Student: How does a small protein grip a site made mostly of loops, where oily side chains lie among acids and polar backbone? The target is a secreted protein from Streptomyces: MHARTTICAVVLLLAATACAGPGHTDEPDARPKQATAKPVPAAGALKIGVGHHWSDTDTDGSHISGTTTVMGYTQPAKGATLSDDVTDVPHPVWATLDVRLCADATSTTVMASQTPWSLGFPDGTRGRAPLFSGSGVPKPEYPTGSAAVRPGSCLRGKITFAVERGTRPDQVIYDVESRDPVGWAVPAA

The starting minibinder, 64 residues long, is: MKEYPKVFDSLDDFKDVVKEFFERKGFIVTIKVLSKNGRDVTVLVDLFRDGKYKTEELSPQLVN

Tutor: Every structure and ranking here comes from predictions of the interface, with no experiment behind it. The binder's F14, V18, F21, F22 and L58 gather around target F132, while its R24 and K25 pair with target D88. Mutations are always in the binder, and each variant is compared with the baseline, the best design so far.

Student: What about P5V with L58R? Loop residue P5 grazes target R128 and A129, and L58, on strand 3, rests against target F132.

Tutor: The variant ranks worse and has no reliable pose. A charge replacing leucine beside an aromatic ring is a plausible cause, though P5V may contribute.

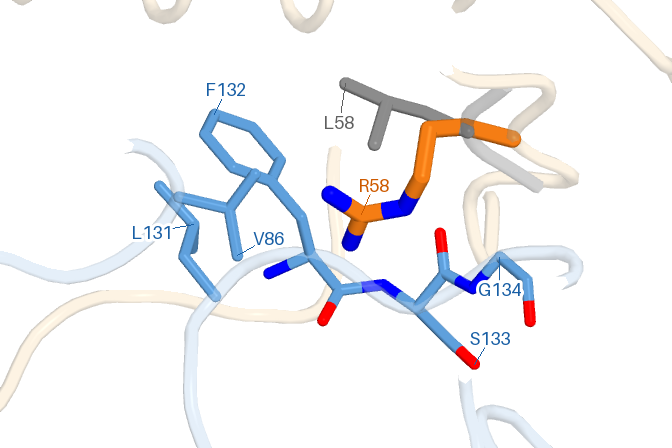
L58R overlaid on the baseline pose near target F132, with the old side chain gray, the new orange and target residues blue. Throughout, dashed lines are the polar contacts of just the one model drawn; some don't hold up in repeat predictions, and the text doesn't count them.

Student: And E3Y with F21Y? E3 brushes target R128, while F21, in the helix, lies against target V86, T87, D88 and F132.

Tutor: This pair ranks worse. Its placement is uncertain, so contacts cannot tell us which tyrosine is responsible.

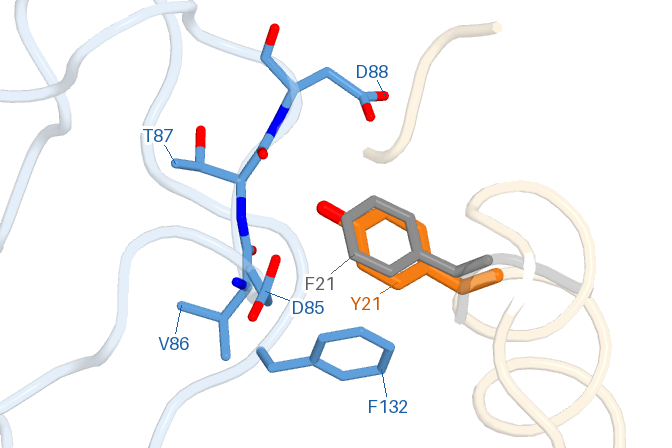
F21Y beside target V86, D88 and F132.

Student: Take E3L, R49K and E56K. E3 and R49 skim target R128 and D85 respectively; E56, on strand 3, hydrogen-bonds to target S83 and touches target V86.

Tutor: It ranks far worse, without a dependable pose. Reversing the charge at 56, the most engaged of these positions, may be the cost.

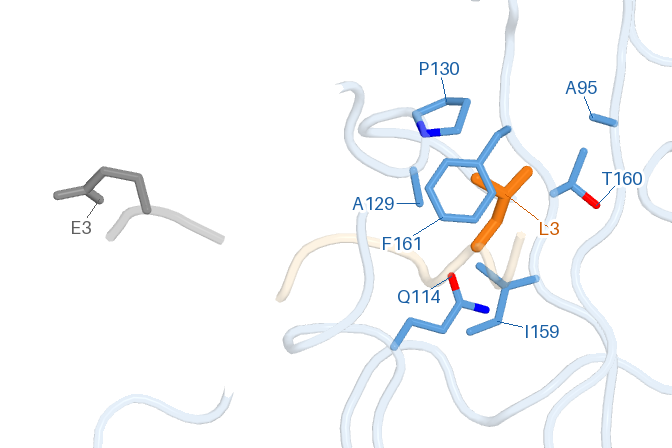
E3L overlaid on the baseline pose near target Q114, A129 and P130.

Student: What of F21W, F22I and F27N? F21 covers target V86 through D88 and F132, F22 meets target D85, V86 and F132, and F27 touches target D85.

Tutor: The result ranks far worse, and no clear pose emerges. Enlarging one ring while removing two others probably spoils their shared fit.

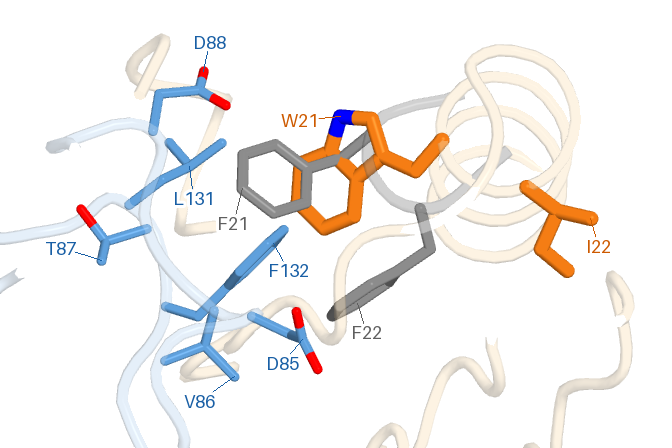
F21W and F22I overlaid on the baseline pose near target V86 and F132.

Student: Consider K2L, Y4I, R39M and K54Y. K2 has no steady partner, Y4 grazes target R128, R39 grazes target S146, and K54 forms a salt bridge with target D85.

Tutor: These rank far worse, leaving the placement unresolved. Tyrosine cannot replace that charge pair, which may explain part of the drop.

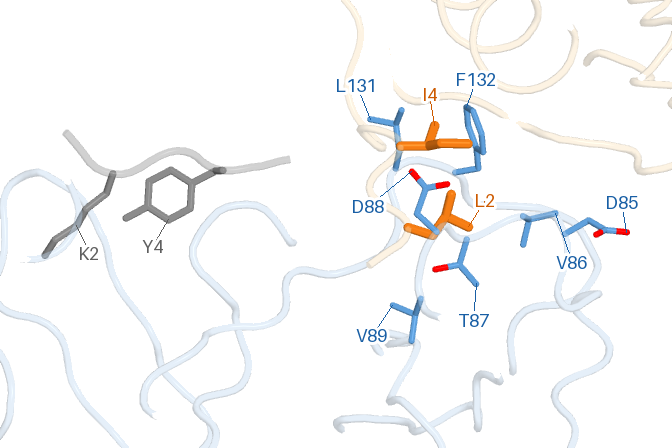
Y4I and K2L overlaid on the baseline pose, with target D85, D88 and F132.

Student: How about E3K and E57D? E3 brushes target R128, and E57, on strand 3, leans on target S135.

Tutor: This variant ranks better and becomes the baseline. D57 hydrogen-bonds to target S135, while K3 has no lasting contact. Binder Q61 and V63 gain hydrogen bonds to the backbone of target T160 and T144, respectively. The shorter acid may suit the serine, though neither mutation is tested alone.

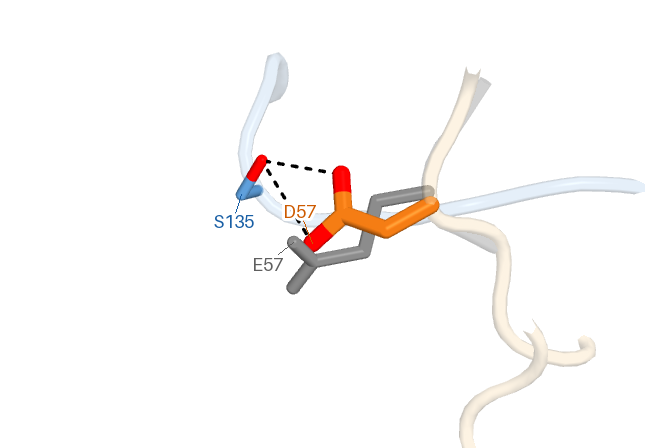
E57D beside target S135, with the old binder overlaid on the new pose.

Student: What happens with E20W, R24I and Q61S? E20 has no steady contact, and R24 pairs with target D88. Q61 lies along target A129 to S133 and hydrogen-bonds to target Q114, L131 and T160.

Tutor: They rank worse. The pose shifts, W20 meets target L13, and I24 loses the salt bridge. S61 bonds to the backbone of target P130 and L131 but loses Q114 and T160. The missing polar links probably outweigh the gains.

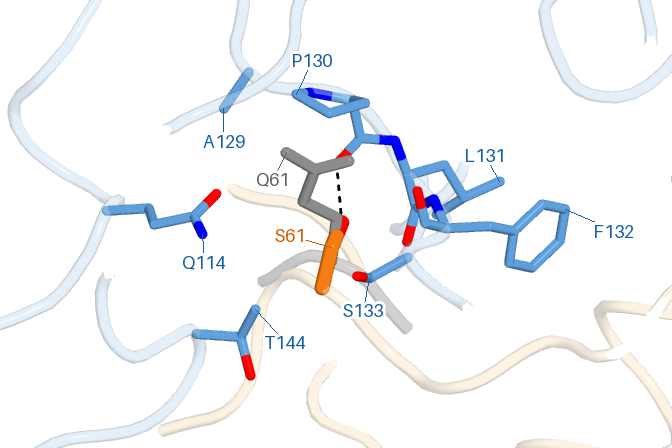
Q61S among target Q114, P130, L131 and F132.

Student: And K25L with E56D? K25 bonds to target T87's backbone and pairs with target D88; E56 touches target V86.

Tutor: The pair ranks far worse and yields no trustworthy pose. Leucine can make neither of lysine's polar links, and aspartate may pack poorly against valine.

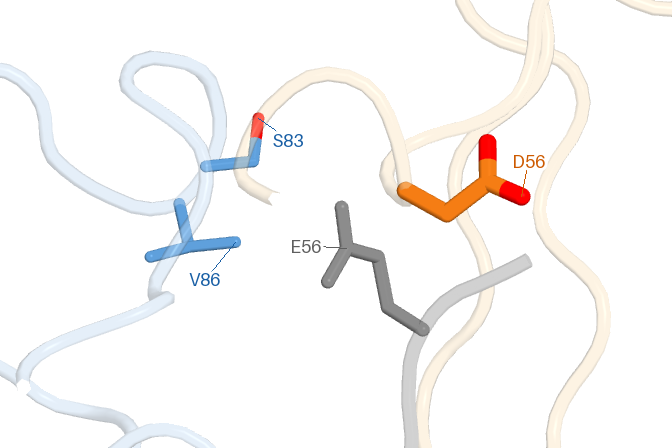
E56D overlaid on the baseline pose near target S83 and V86.

Student: Take Y4M, F21L, R49K and L62K. Y4 has no steady partner now, F21 spans target V86 through D88 and F132, R49 skims target D85, and L62 touches target Q114 and T115.

Tutor: This set ranks far worse, with its position in doubt. Losing the ring at 21 or putting a charge at 62 could each disrupt packing.

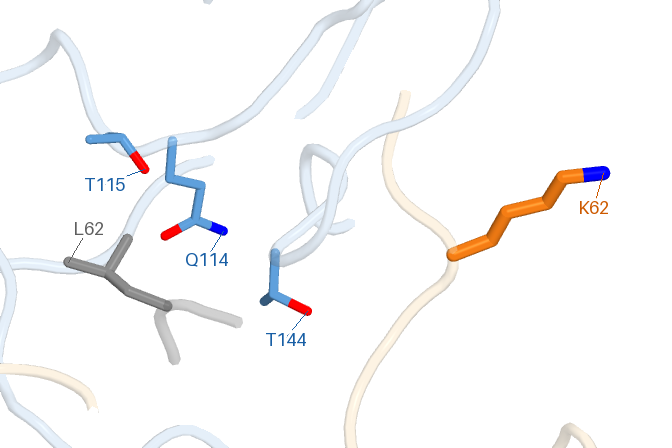
L62K overlaid on the baseline pose near target Q114 and T115.

Student: What about V17N, F21Q and V63R? V17 grazes target L131, F21 occupies that same patch, and V63 shares a backbone hydrogen bond with target T144.

Tutor: Together they rank far worse, and the pose is unreliable. Polar amides likely make the helix a poor partner for the target's oily side chains.

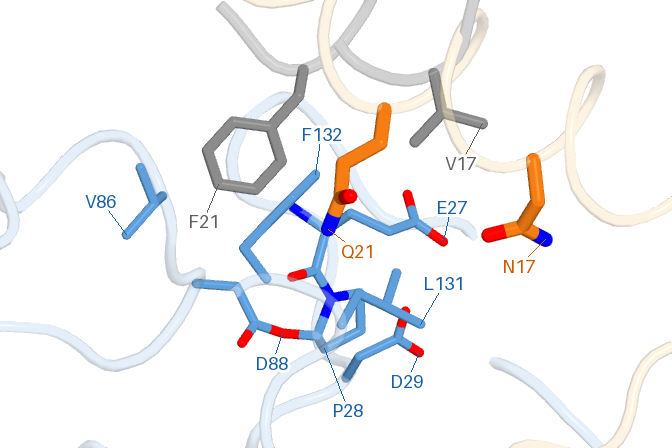
F21Q and V17N with target V86, L131 and F132.

Student: Consider M1R, P5D, S59Q and P60Y, all in loops. M1 and P5 lack steady contacts, S59 pairs backbones with target S133, and P60 skims target L131, S133 and T144.

Tutor: The variant ranks worse. Q59 keeps the backbone bond and touches target G134, D5 grazes target T115, and R1 and Y60 hold nothing steadily. The pose shifts: binder K6 gains contacts, but F22 leaves target V86 and Q61 loses its bond to target Q114. Removing both prolines may loosen the loops.

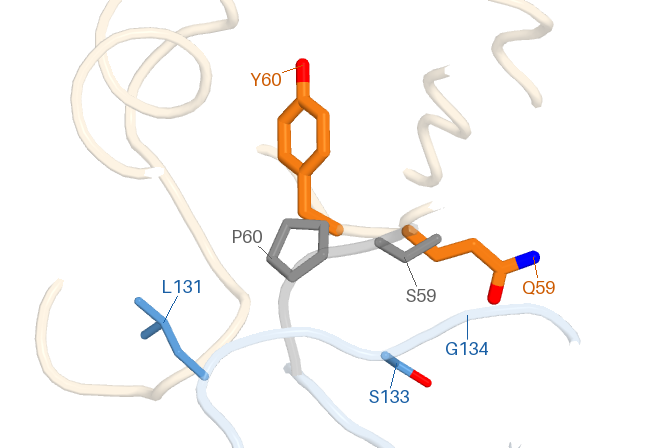
S59Q and P60Y near target L131, S133 and G134.

Student: How do F8W, V18A and S59T fare? F8, in a loop, now only brushes target L131; V18 touches target F132, and S59 bonds to target S133.

Tutor: They rank better and are carried forward. In a shifted pose, W8 lies against target L131 and F132, and A18 still reaches F132. T59 keeps its backbone bond and adds a hydrogen bond to target G134's backbone, while binder R39 bonds to target S146. The larger ring and smaller helix residue may complement each other, but no mutation earns the credit alone.

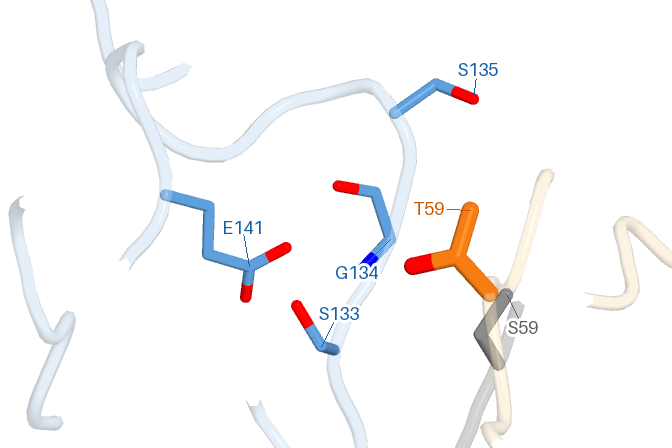
S59T beside target S133, G134 and S135.

Student: And Y4M, F21Q and R39T? Y4 grazes target R128, F21 covers target V86 through D88 and F132, and R39 hydrogen-bonds to target S146.

Tutor: This combination ranks far worse, with no convincing pose. Loss of the ring at 21 is again a suspect, alongside loss of arginine's reach.

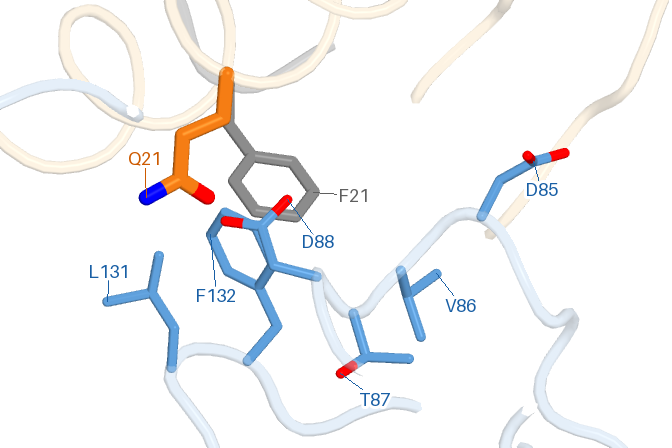
F21Q overlaid on the baseline pose near target V86, D88 and F132.

Student: What of K2I, F21Y, E56I and D57E? K2 has no steady partner, F21 sits as before, E56 contacts target S83 and V86, and D57 pairs backbones with target S135.

Tutor: It ranks about the same, so the baseline stays. The pose shifts, and Y21 retains ring packing while hydrogen-bonding to target D88 and the backbone of V86 and T87. I56 rests on target S83 and V86, and E57 loses the backbone bond. Gains and losses may cancel.

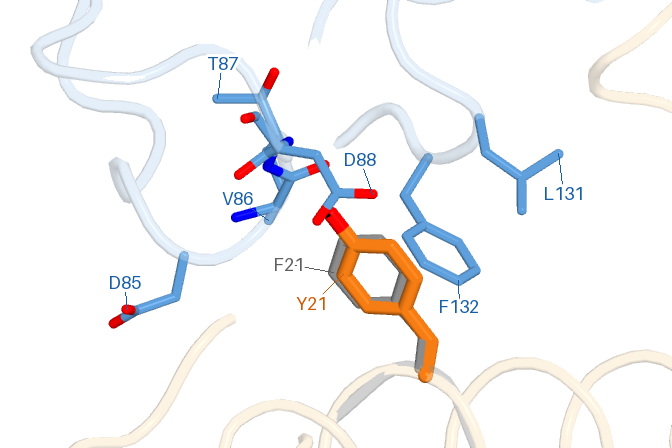
F21Y among target V86, T87, D88 and F132.

Student: Take P5S, V7E, D46T and E56I. P5 grazes target L131, V7 touches target G145, D46 has no steady contact, and E56 bonds to target S83 and touches V86.

Tutor: This variant ranks better and takes over as baseline. With the pose shifted, S5's backbone bonds to target T115, E7 bonds to target S146, and binder K6 gains a bond to target P130's backbone. I56 lies against target S83 and V86, while T46 stays unengaged. I56 also appeared in a tie, so the loop's new hydrogen bonds may be what helps.

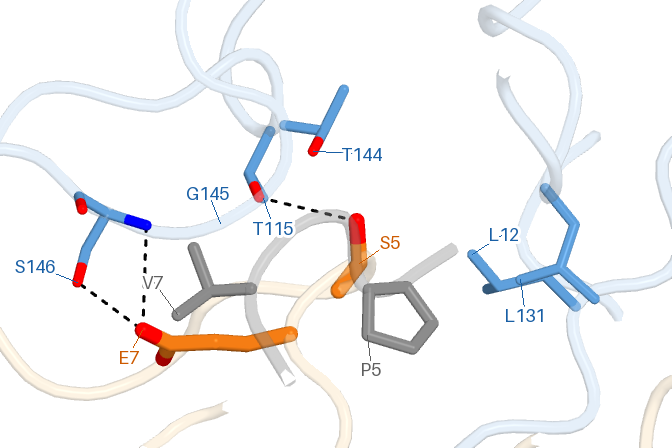
V7E and P5S near target T115, G145 and S146.

Student: How about F21Y, D40H and P60G? F21 still covers target V86 through D88 and F132; D40 and P60 have no steady partners.

Tutor: The ranking is about level, and the baseline is kept. Y21 makes its extra hydrogen bonds again, while H40 and G60 stay unengaged. As the pose shifts, R39 loses its bond to target S146, possibly offsetting any gain.

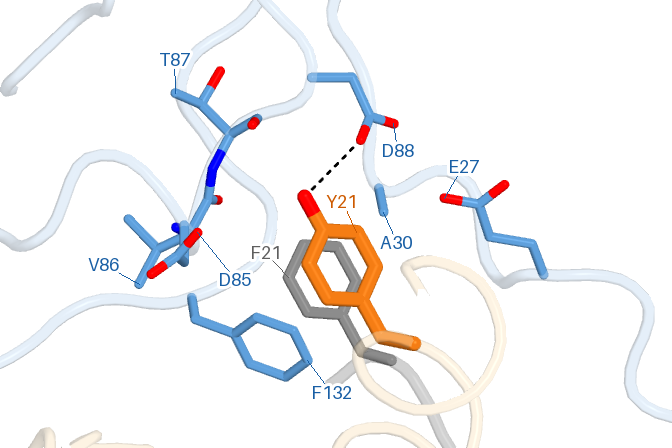
F21Y with target V86, T87 and D88.

Student: And D13E, D16E and F21Y, all in the helix? Only F21 steadily touches the target, at that same patch.

Tutor: Their rank is essentially unchanged, so none is kept. E13 and E16 make no steady contact, and Y21 repeats its bonds. This closest comparison of the two rings suggests the hydroxyl adds little, perhaps because it trades away bonds to water.

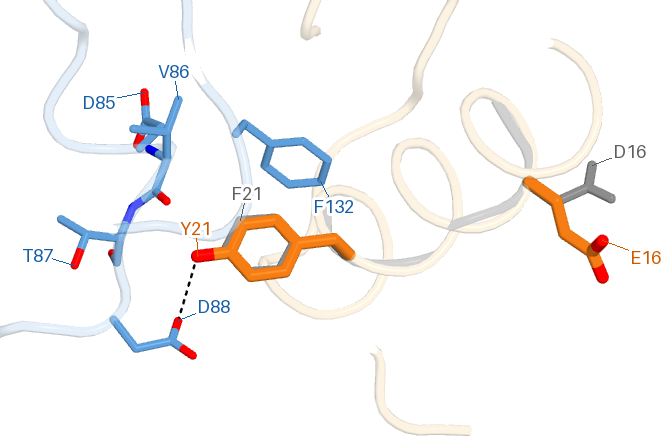
F21Y and D16E with target V86, D88 and F132, the old binder overlaid on the new pose.

Student: What about K6R with L58R? K6 bonds to target Q114 and P130 and touches target L131 and T144; L58 rests against target F132.

Tutor: The pair ranks far worse. The pose shifts, and R6 keeps only target L131. R58 leaves target F132 and hydrogen-bonds to target L131 and S133, while W8 also loses F132. New polar contacts apparently fail to repay the lost packing and K6's bonds.

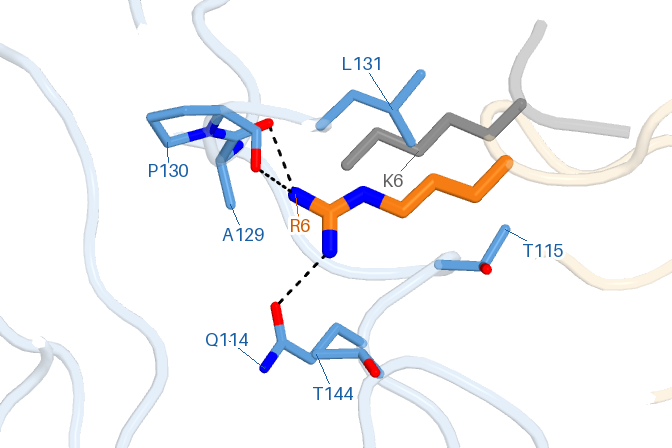
K6R near target Q114, P130 and L131, with the old binder overlaid on the new pose.

Student: Which design is best overall?

Tutor: The one carrying E3K, P5S, V7E, F8W, V18A, D46T, E56I, E57D and S59T. It ranks far better than the start, with a confidently predicted interface: MKKYSKEWDSLDDFKDVAKEFFERKGFIVTIKVLSKNGRDVTVLVTLFRDGKYKTIDLTPQLVN

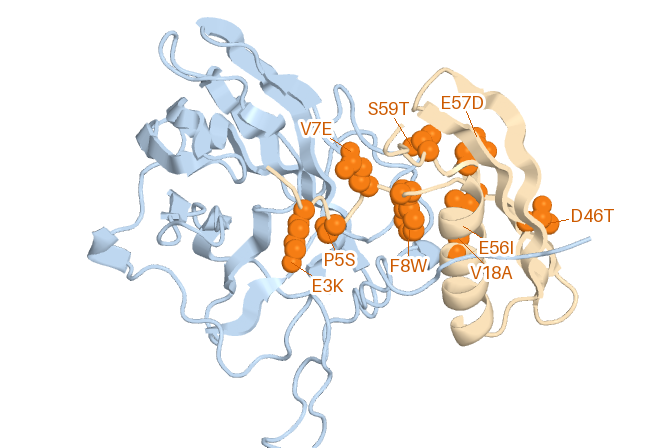
The final complex, with the target pale blue, the binder pale orange and changed side chains as orange spheres.

Student: What does this target want from a binder?

Tutor: The predictions favor nonpolar side chains around target F132, supplied by binder W8, F14, A18, F21, F22 and L58. Position 21 suits phenylalanine, with tyrosine about equal in later baselines. They also favor lysines at 25 and 54 facing target D88 and D85, and accept isoleucine at 56 against target V86. Binder S5, K6, E7, D57 and T59 fasten the target's loops with hydrogen bonds, many through backbone.

Because mutations come in groups, the warnings are inferences: avoid arginine at 58, a nonaromatic residue at 21, and removal of the positive charges facing the target's acids.